# Sequence variants of an antibody Fv designed against RelE

The target is RelE from the Terrabacteria group: MSQYKIEFLKTAEKEFYQLPKEIQKRIANKLESLTINPYPSDVKALKNGEGRLRVRVGDYRMIYRVENDRLVILIIKVGHRKNIYRD

The starting Fv, numbered sequentially along each chain, is: VH: QVQLQQSGPRLVRPSQTLSLTCAISGDSITNSSARWSWIRQSPSRGLEWLGRTVFKQRWANKYAVSVESRITVNPDTSRNQFTLQLNSVTPEDTALYYCARVANTSEMWRVADYWGQGTLVTVSS VL: QSALTQPASVSGSPGQSITISCTGTSSGGVNINLVHWYQQHPDKAPKVLLYEVDKRISGVSSRFSGSKSGNTASLTISGLQAEDQADYHCQSVEGINTLVFGGGTKLTVL

All structures and binding outcomes described here are computed, and none has been measured.

Design 1. Heavy-chain p.Trp109Gln replaces a CDR-H3 ring that rests against target Lys25 and Ala28. It yields a binder predicted to grip RelE far less firmly than the starting Fv, which remains the running best. Gln109 cannot be placed reliably, so the loss of aromatic packing is only a possible explanation.

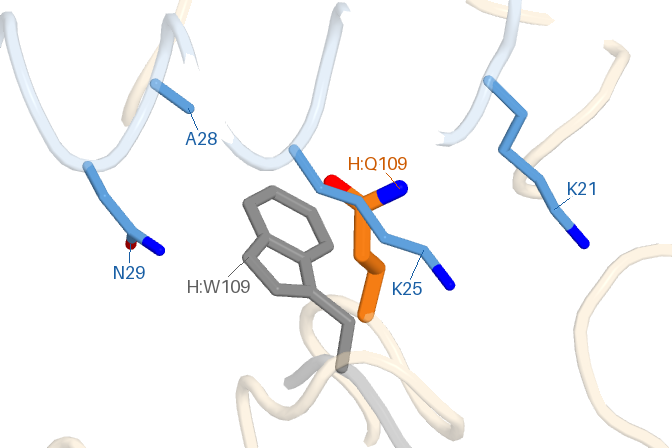
Heavy-chain p.Trp109Gln, with the old side chain in gray, the new one in orange and target Lys21, Lys25, Ala28 and Asn29 in blue. In every panel, a dashed line is a polar contact in that particular model; only those that persist from model to model count as bonds in the text.

Design 2. Heavy-chain p.Trp109Asp substitutes a short acid for the same ring beside target Lys25 and Ala28. Introducing it sharply lowers predicted affinity, and it is not kept. Again no trustworthy binding geometry emerges. A negative charge near the lysine apparently cannot stand in for a broad, flat surface.

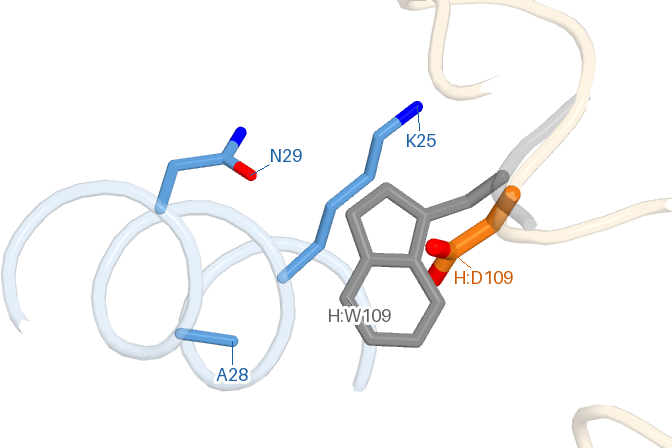
Heavy-chain p.Trp109Asp with target Lys25, Ala28 and Asn29.

Design 3. Light-chain p.Asn31Ser shortens a CDR-L1 residue that lies against target Tyr17 and hydrogen-bonds to target Gln24. Predicted binding is about steady, and the running best stands. Ser31 only grazes those residues, suggesting that the asparagine's contacts contribute little.

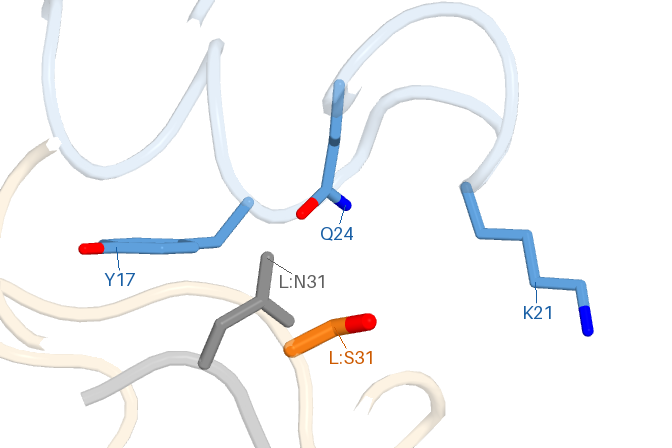
Light-chain p.Asn31Ser with target Tyr17, Lys21 and Gln24.

Design 4. Light-chain p.Gly29Lys adds a long, basic side chain where CDR-L1 makes a backbone hydrogen bond to target Tyr17. With it in place, the Fv is expected to bind better and becomes the running best. Lys29 merely brushes that tyrosine. Elsewhere, heavy-chain Arg58 and Ala60 settle against target Ile36, with Arg58 also hydrogen-bonding to its backbone. Light-chain Asn31 and Ile96 lose their packing against target Tyr17 and Glu32, respectively. The gain may reflect a shift in how the Fv sits, since the lysine's own contact does not explain it.

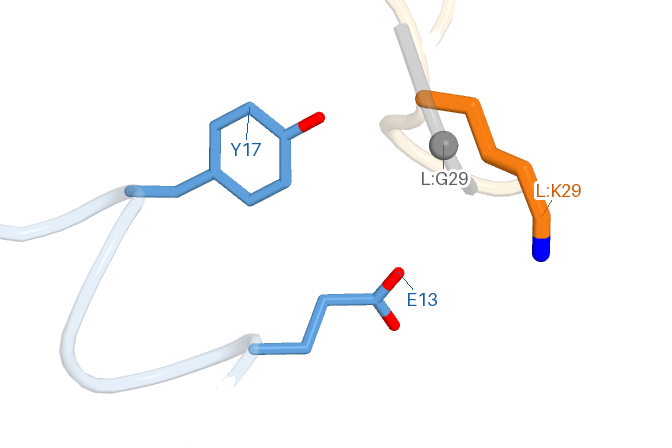
Light-chain p.Gly29Lys with target Glu13 and Tyr17.

Design 5. Light-chain p.Asn33Asp puts an acid at a CDR-L1 position in marginal contact with target Lys21. The resulting binder is modelled to hold about as firmly as the running best and does not replace it. Asp33 packs against that lysine, while heavy-chain Arg58 and Ser106 lose backbone-mediated hydrogen bonds to target Ile36 and Lys25, respectively. These effects may cancel.

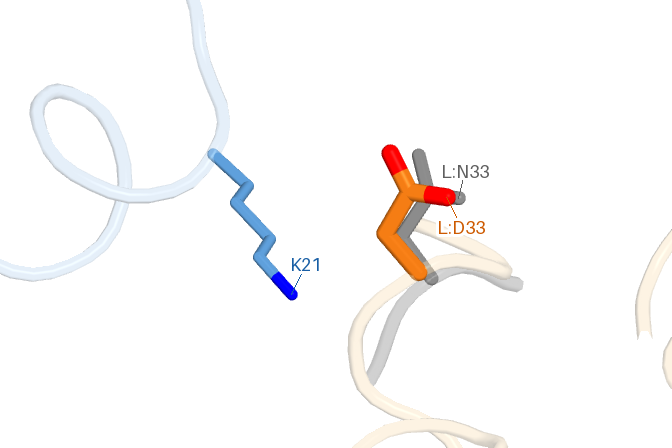
Light-chain p.Asn33Asp with target Lys21.

Design 6. Heavy-chain p.Arg58Gln alters a CDR-H2 residue that leans on target Met1 and Ile36 and hydrogen-bonds to the latter's backbone. Introducing it leaves computed affinity roughly unchanged, so arginine stays. Gln58 scarcely reaches target Ile36, while light-chain Asn33 closes on target Lys21. The arginine's contacts seem dispensable or readily offset.

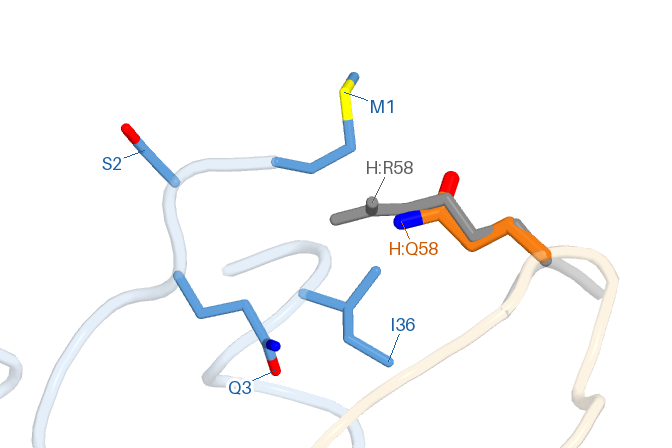
Heavy-chain p.Arg58Gln with target Met1, Ser2, Gln3 and Ile36.

Design 7. Heavy-chain p.Arg110Trp replaces a CDR-H3 residue that hydrogen-bonds to target Asn29 and forms a salt bridge with target Glu32. Predicted binding worsens, and the change is dropped. Trp110 lies against the glutamate but preserves neither interaction. Among other shifts, heavy-chain Lys56 and light-chain Asn97 gain polar contacts with target Glu32, and heavy-chain Ser106 loses its bond to target Lys25. The new contacts probably fail to make up for the arginine's charge and hydrogen bonding.

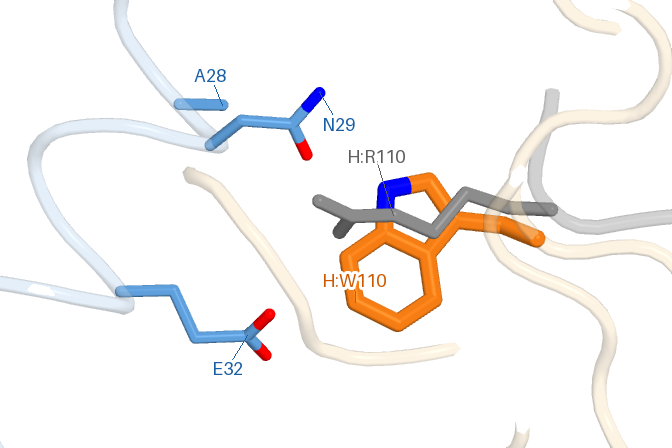
Heavy-chain p.Arg110Trp with target Ala28, Asn29 and Glu32.

Design 8. Light-chain p.Asn97Ser shrinks a CDR-L3 residue packed against target Glu32. With serine in place, the Fv is predicted to bind better and becomes the running best. Ser97 hydrogen-bonds to the glutamate, plausibly because a compact hydroxyl fits there better than an amide. Further hydrogen bonds join heavy-chain Arg58 to the target Ser2 backbone and heavy-chain Trp109 to target Asn29, and light-chain Asn33 packs against target Lys21. These may also contribute.

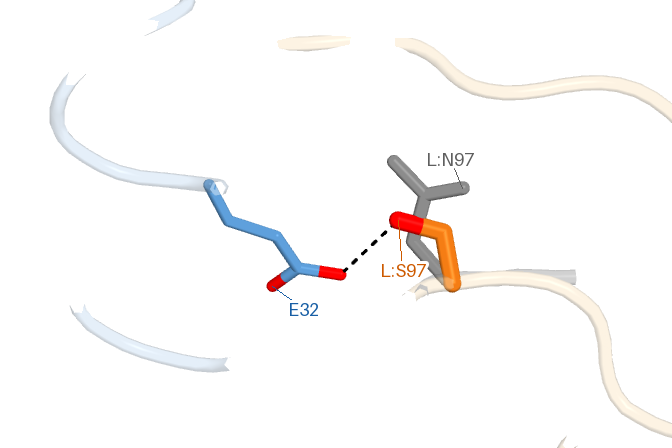
Light-chain p.Asn97Ser with target Glu32.

Design 9. Heavy-chain p.Lys56Leu removes the charge from a CDR-H2 position that just reaches target Ile36. It yields a binder predicted to grip more firmly than the running best, and the change is carried forward. Leu56 rests against target Glu32. A branched, nonpolar side chain likely covers this helix surface without the cost of stripping water from a lysine.

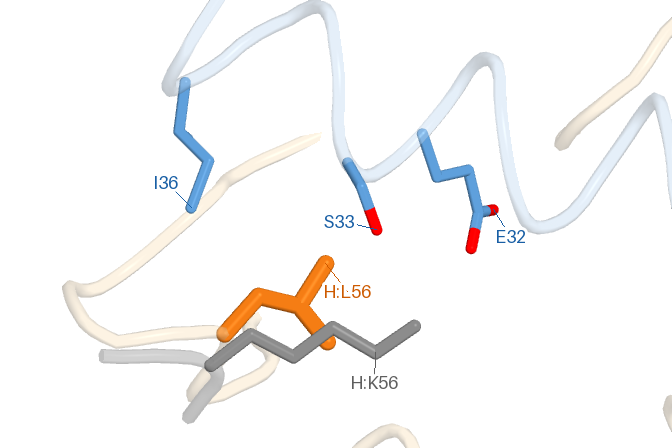
Heavy-chain p.Lys56Leu with target Glu32, Ser33 and Ile36.

Design 10. Heavy-chain p.Ser106Asn enlarges a CDR-H3 residue that now only skims target Lys25. Introducing it keeps predicted affinity about level, and the running best stands. Asn106 makes equally faint contact, suggesting that neither side chain matters much to the interface.

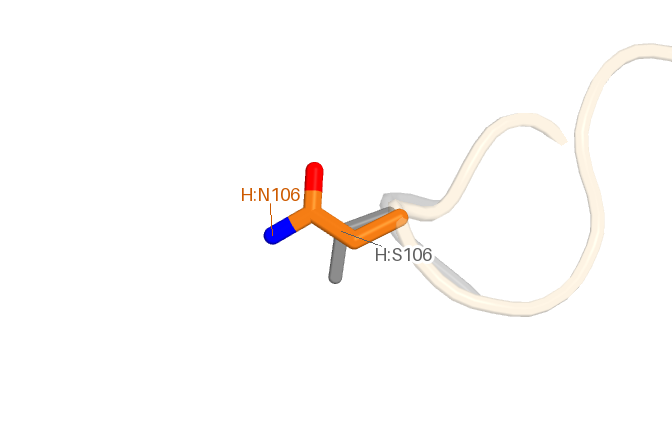
Heavy-chain p.Ser106Asn, with no target residue near enough to be drawn.

Design 11. Light-chain p.Glu52Arg reverses the charge of a CDR-L2 residue that forms salt bridges with target Lys21 and Lys25 while sitting near target Glu22. Modelled binding worsens greatly, so glutamate is retained. Arg52 forfeits the bridges and brings a positive charge close to target Lys25. Turning attraction into repulsion is the likely cause, outweighing any relief from separating the two acids.

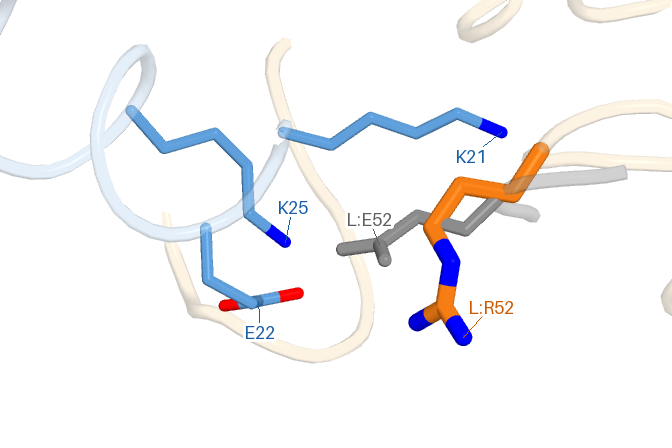
Light-chain p.Glu52Arg with target Lys21, Glu22 and Lys25.

Design 12. Light-chain p.Ile96Phe enlarges the CDR-L3 residue seated on a nonpolar patch of target Ile6, Phe8, Ala28 and Leu31. With the ring in place, the Fv is expected to bind about the same, and isoleucine stays. Phe96 covers that patch and extends to target Phe16 and Glu32, while light-chain Leu34 gains packing against target Lys21. Isoleucine may already supply most of the useful burial.

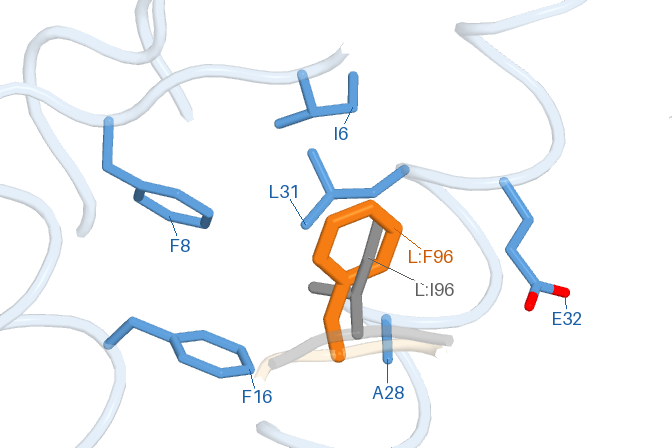
Light-chain p.Ile96Phe with target Ile6, Phe8, Phe16, Ala28, Leu31 and Glu32.

Design 13. Heavy-chain p.Ala60Thr adds a branched, polar side chain at a CDR-H2 position lightly touching target Gln3 and Ile36. It yields a binder predicted to hold less firmly than the running best and is set aside. Thr60 presses against target Ile36, but heavy-chain Leu56 loses its packing against target Glu32. The added bulk may displace the more useful contact.

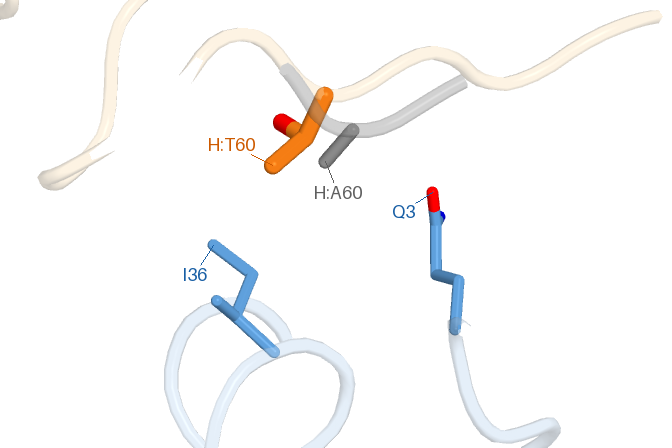
Heavy-chain p.Ala60Thr with target Gln3 and Ile36.

Design 14. Heavy-chain p.Trp109Tyr exchanges the CDR-H3 ring that covers target Lys25 and Ala28 and now hydrogen-bonds to target Asn29. Introducing it roughly preserves computed affinity, and the running best is unchanged. Tyr109 retains only the packing against the lysine. Set beside glutamine and aspartate, which are assessed in the starting Fv, this suggests that an aromatic face against target Lys25 is what counts.

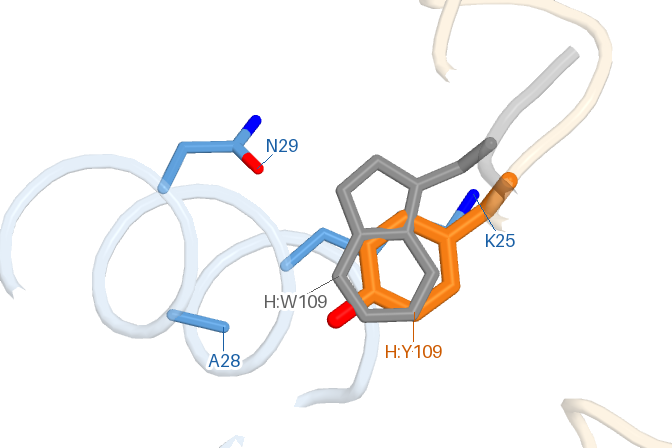
Heavy-chain p.Trp109Tyr with target Lys25, Ala28 and Asn29.

Design 15. Light-chain p.Asn31Gln lengthens the CDR-L1 amide that hydrogen-bonds to target Gln24. Predicted binding is essentially steady, and asparagine stays. Gln31 preserves the bond, although light-chain Lys29, Asn33 and Leu34 lose packing against target Tyr17, Lys21 and Lys25, respectively. As with serine, the position appears tolerant of a different neutral, polar residue.

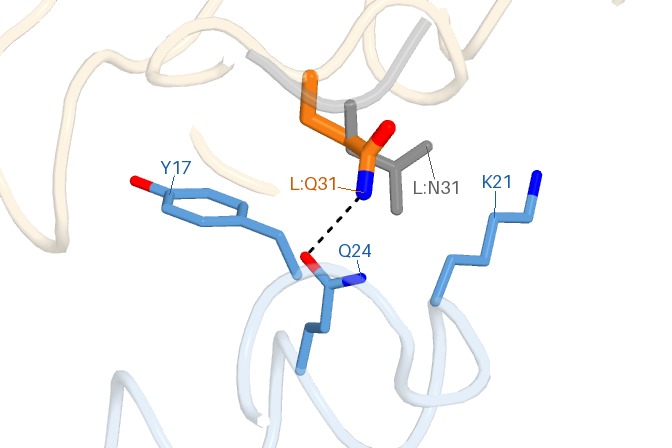
Light-chain p.Asn31Gln with target Tyr17, Lys21 and Gln24.

Design 16. Heavy-chain p.Leu56Ile moves the branch point of the CDR-H2 side chain resting on target Glu32. With it in place, the Fv is predicted to bind about equally well, and leucine is retained. Ile56 lies against target Ser33 and Ile36 instead, implying that nonpolar character matters more here than the exact partner.

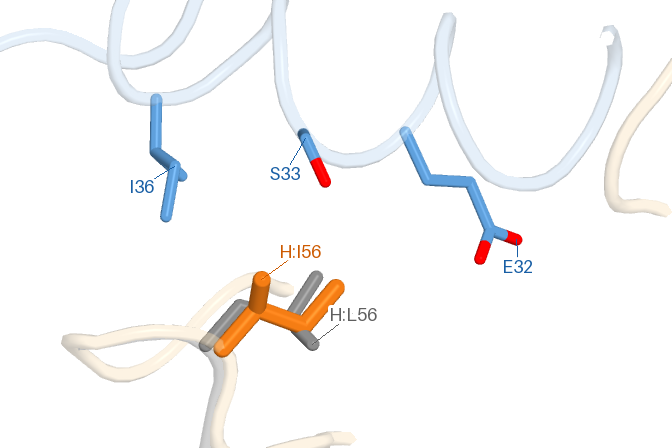
Heavy-chain p.Leu56Ile with target Glu32, Ser33 and Ile36.

The best overall is design 9, which combines light-chain p.Gly29Lys/p.Asn97Ser with heavy-chain p.Lys56Leu. It is predicted to bind far better than the starting Fv, and its interface is modelled with confidence.

Its sequence is: VH: QVQLQQSGPRLVRPSQTLSLTCAISGDSITNSSARWSWIRQSPSRGLEWLGRTVFLQRWANKYAVSVESRITVNPDTSRNQFTLQLNSVTPEDTALYYCARVANTSEMWRVADYWGQGTLVTVSS VL: QSALTQPASVSGSPGQSITISCTGTSSGKVNINLVHWYQQHPDKAPKVLLYEVDKRISGVSSRFSGSKSGNTASLTISGLQAEDQADYHCQSVEGISTLVFGGGTKLTVL

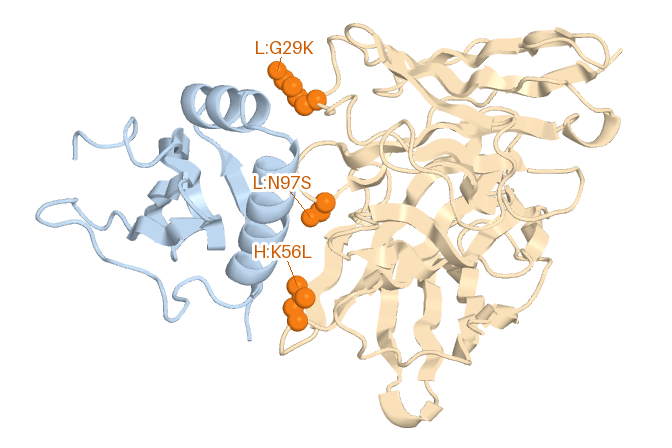
The whole final complex, with RelE in pale blue, the Fv in pale orange and side chains that differ from the start as orange spheres.

Against RelE, the predictions favor matching the charges along the helix that carries target Lys21, Lys25 and Glu32. The lysines call for an acid at light-chain position 52. The glutamate pairs with heavy-chain Arg110, alongside heavy-chain Arg35 and Arg52, which are not varied here, and suits a small hydroxyl at light-chain position 97. For packing, the predictions favor an aromatic ring at heavy-chain position 109, leucine or isoleucine at heavy-chain position 56, and isoleucine or phenylalanine at light-chain position 96. They also prefer lysine to glycine at light-chain position 29, for unclear reasons.

Light-chain positions 31 and 33 and heavy-chain positions 58 and 106 accept the polar alternatives tried, with no clear predicted gain. The predictions argue against a smaller, nonaromatic polar residue at heavy-chain position 109, a positive charge at light-chain position 52, trading heavy-chain Arg110 for a neutral ring, and enlarging heavy-chain Ala60 to threonine.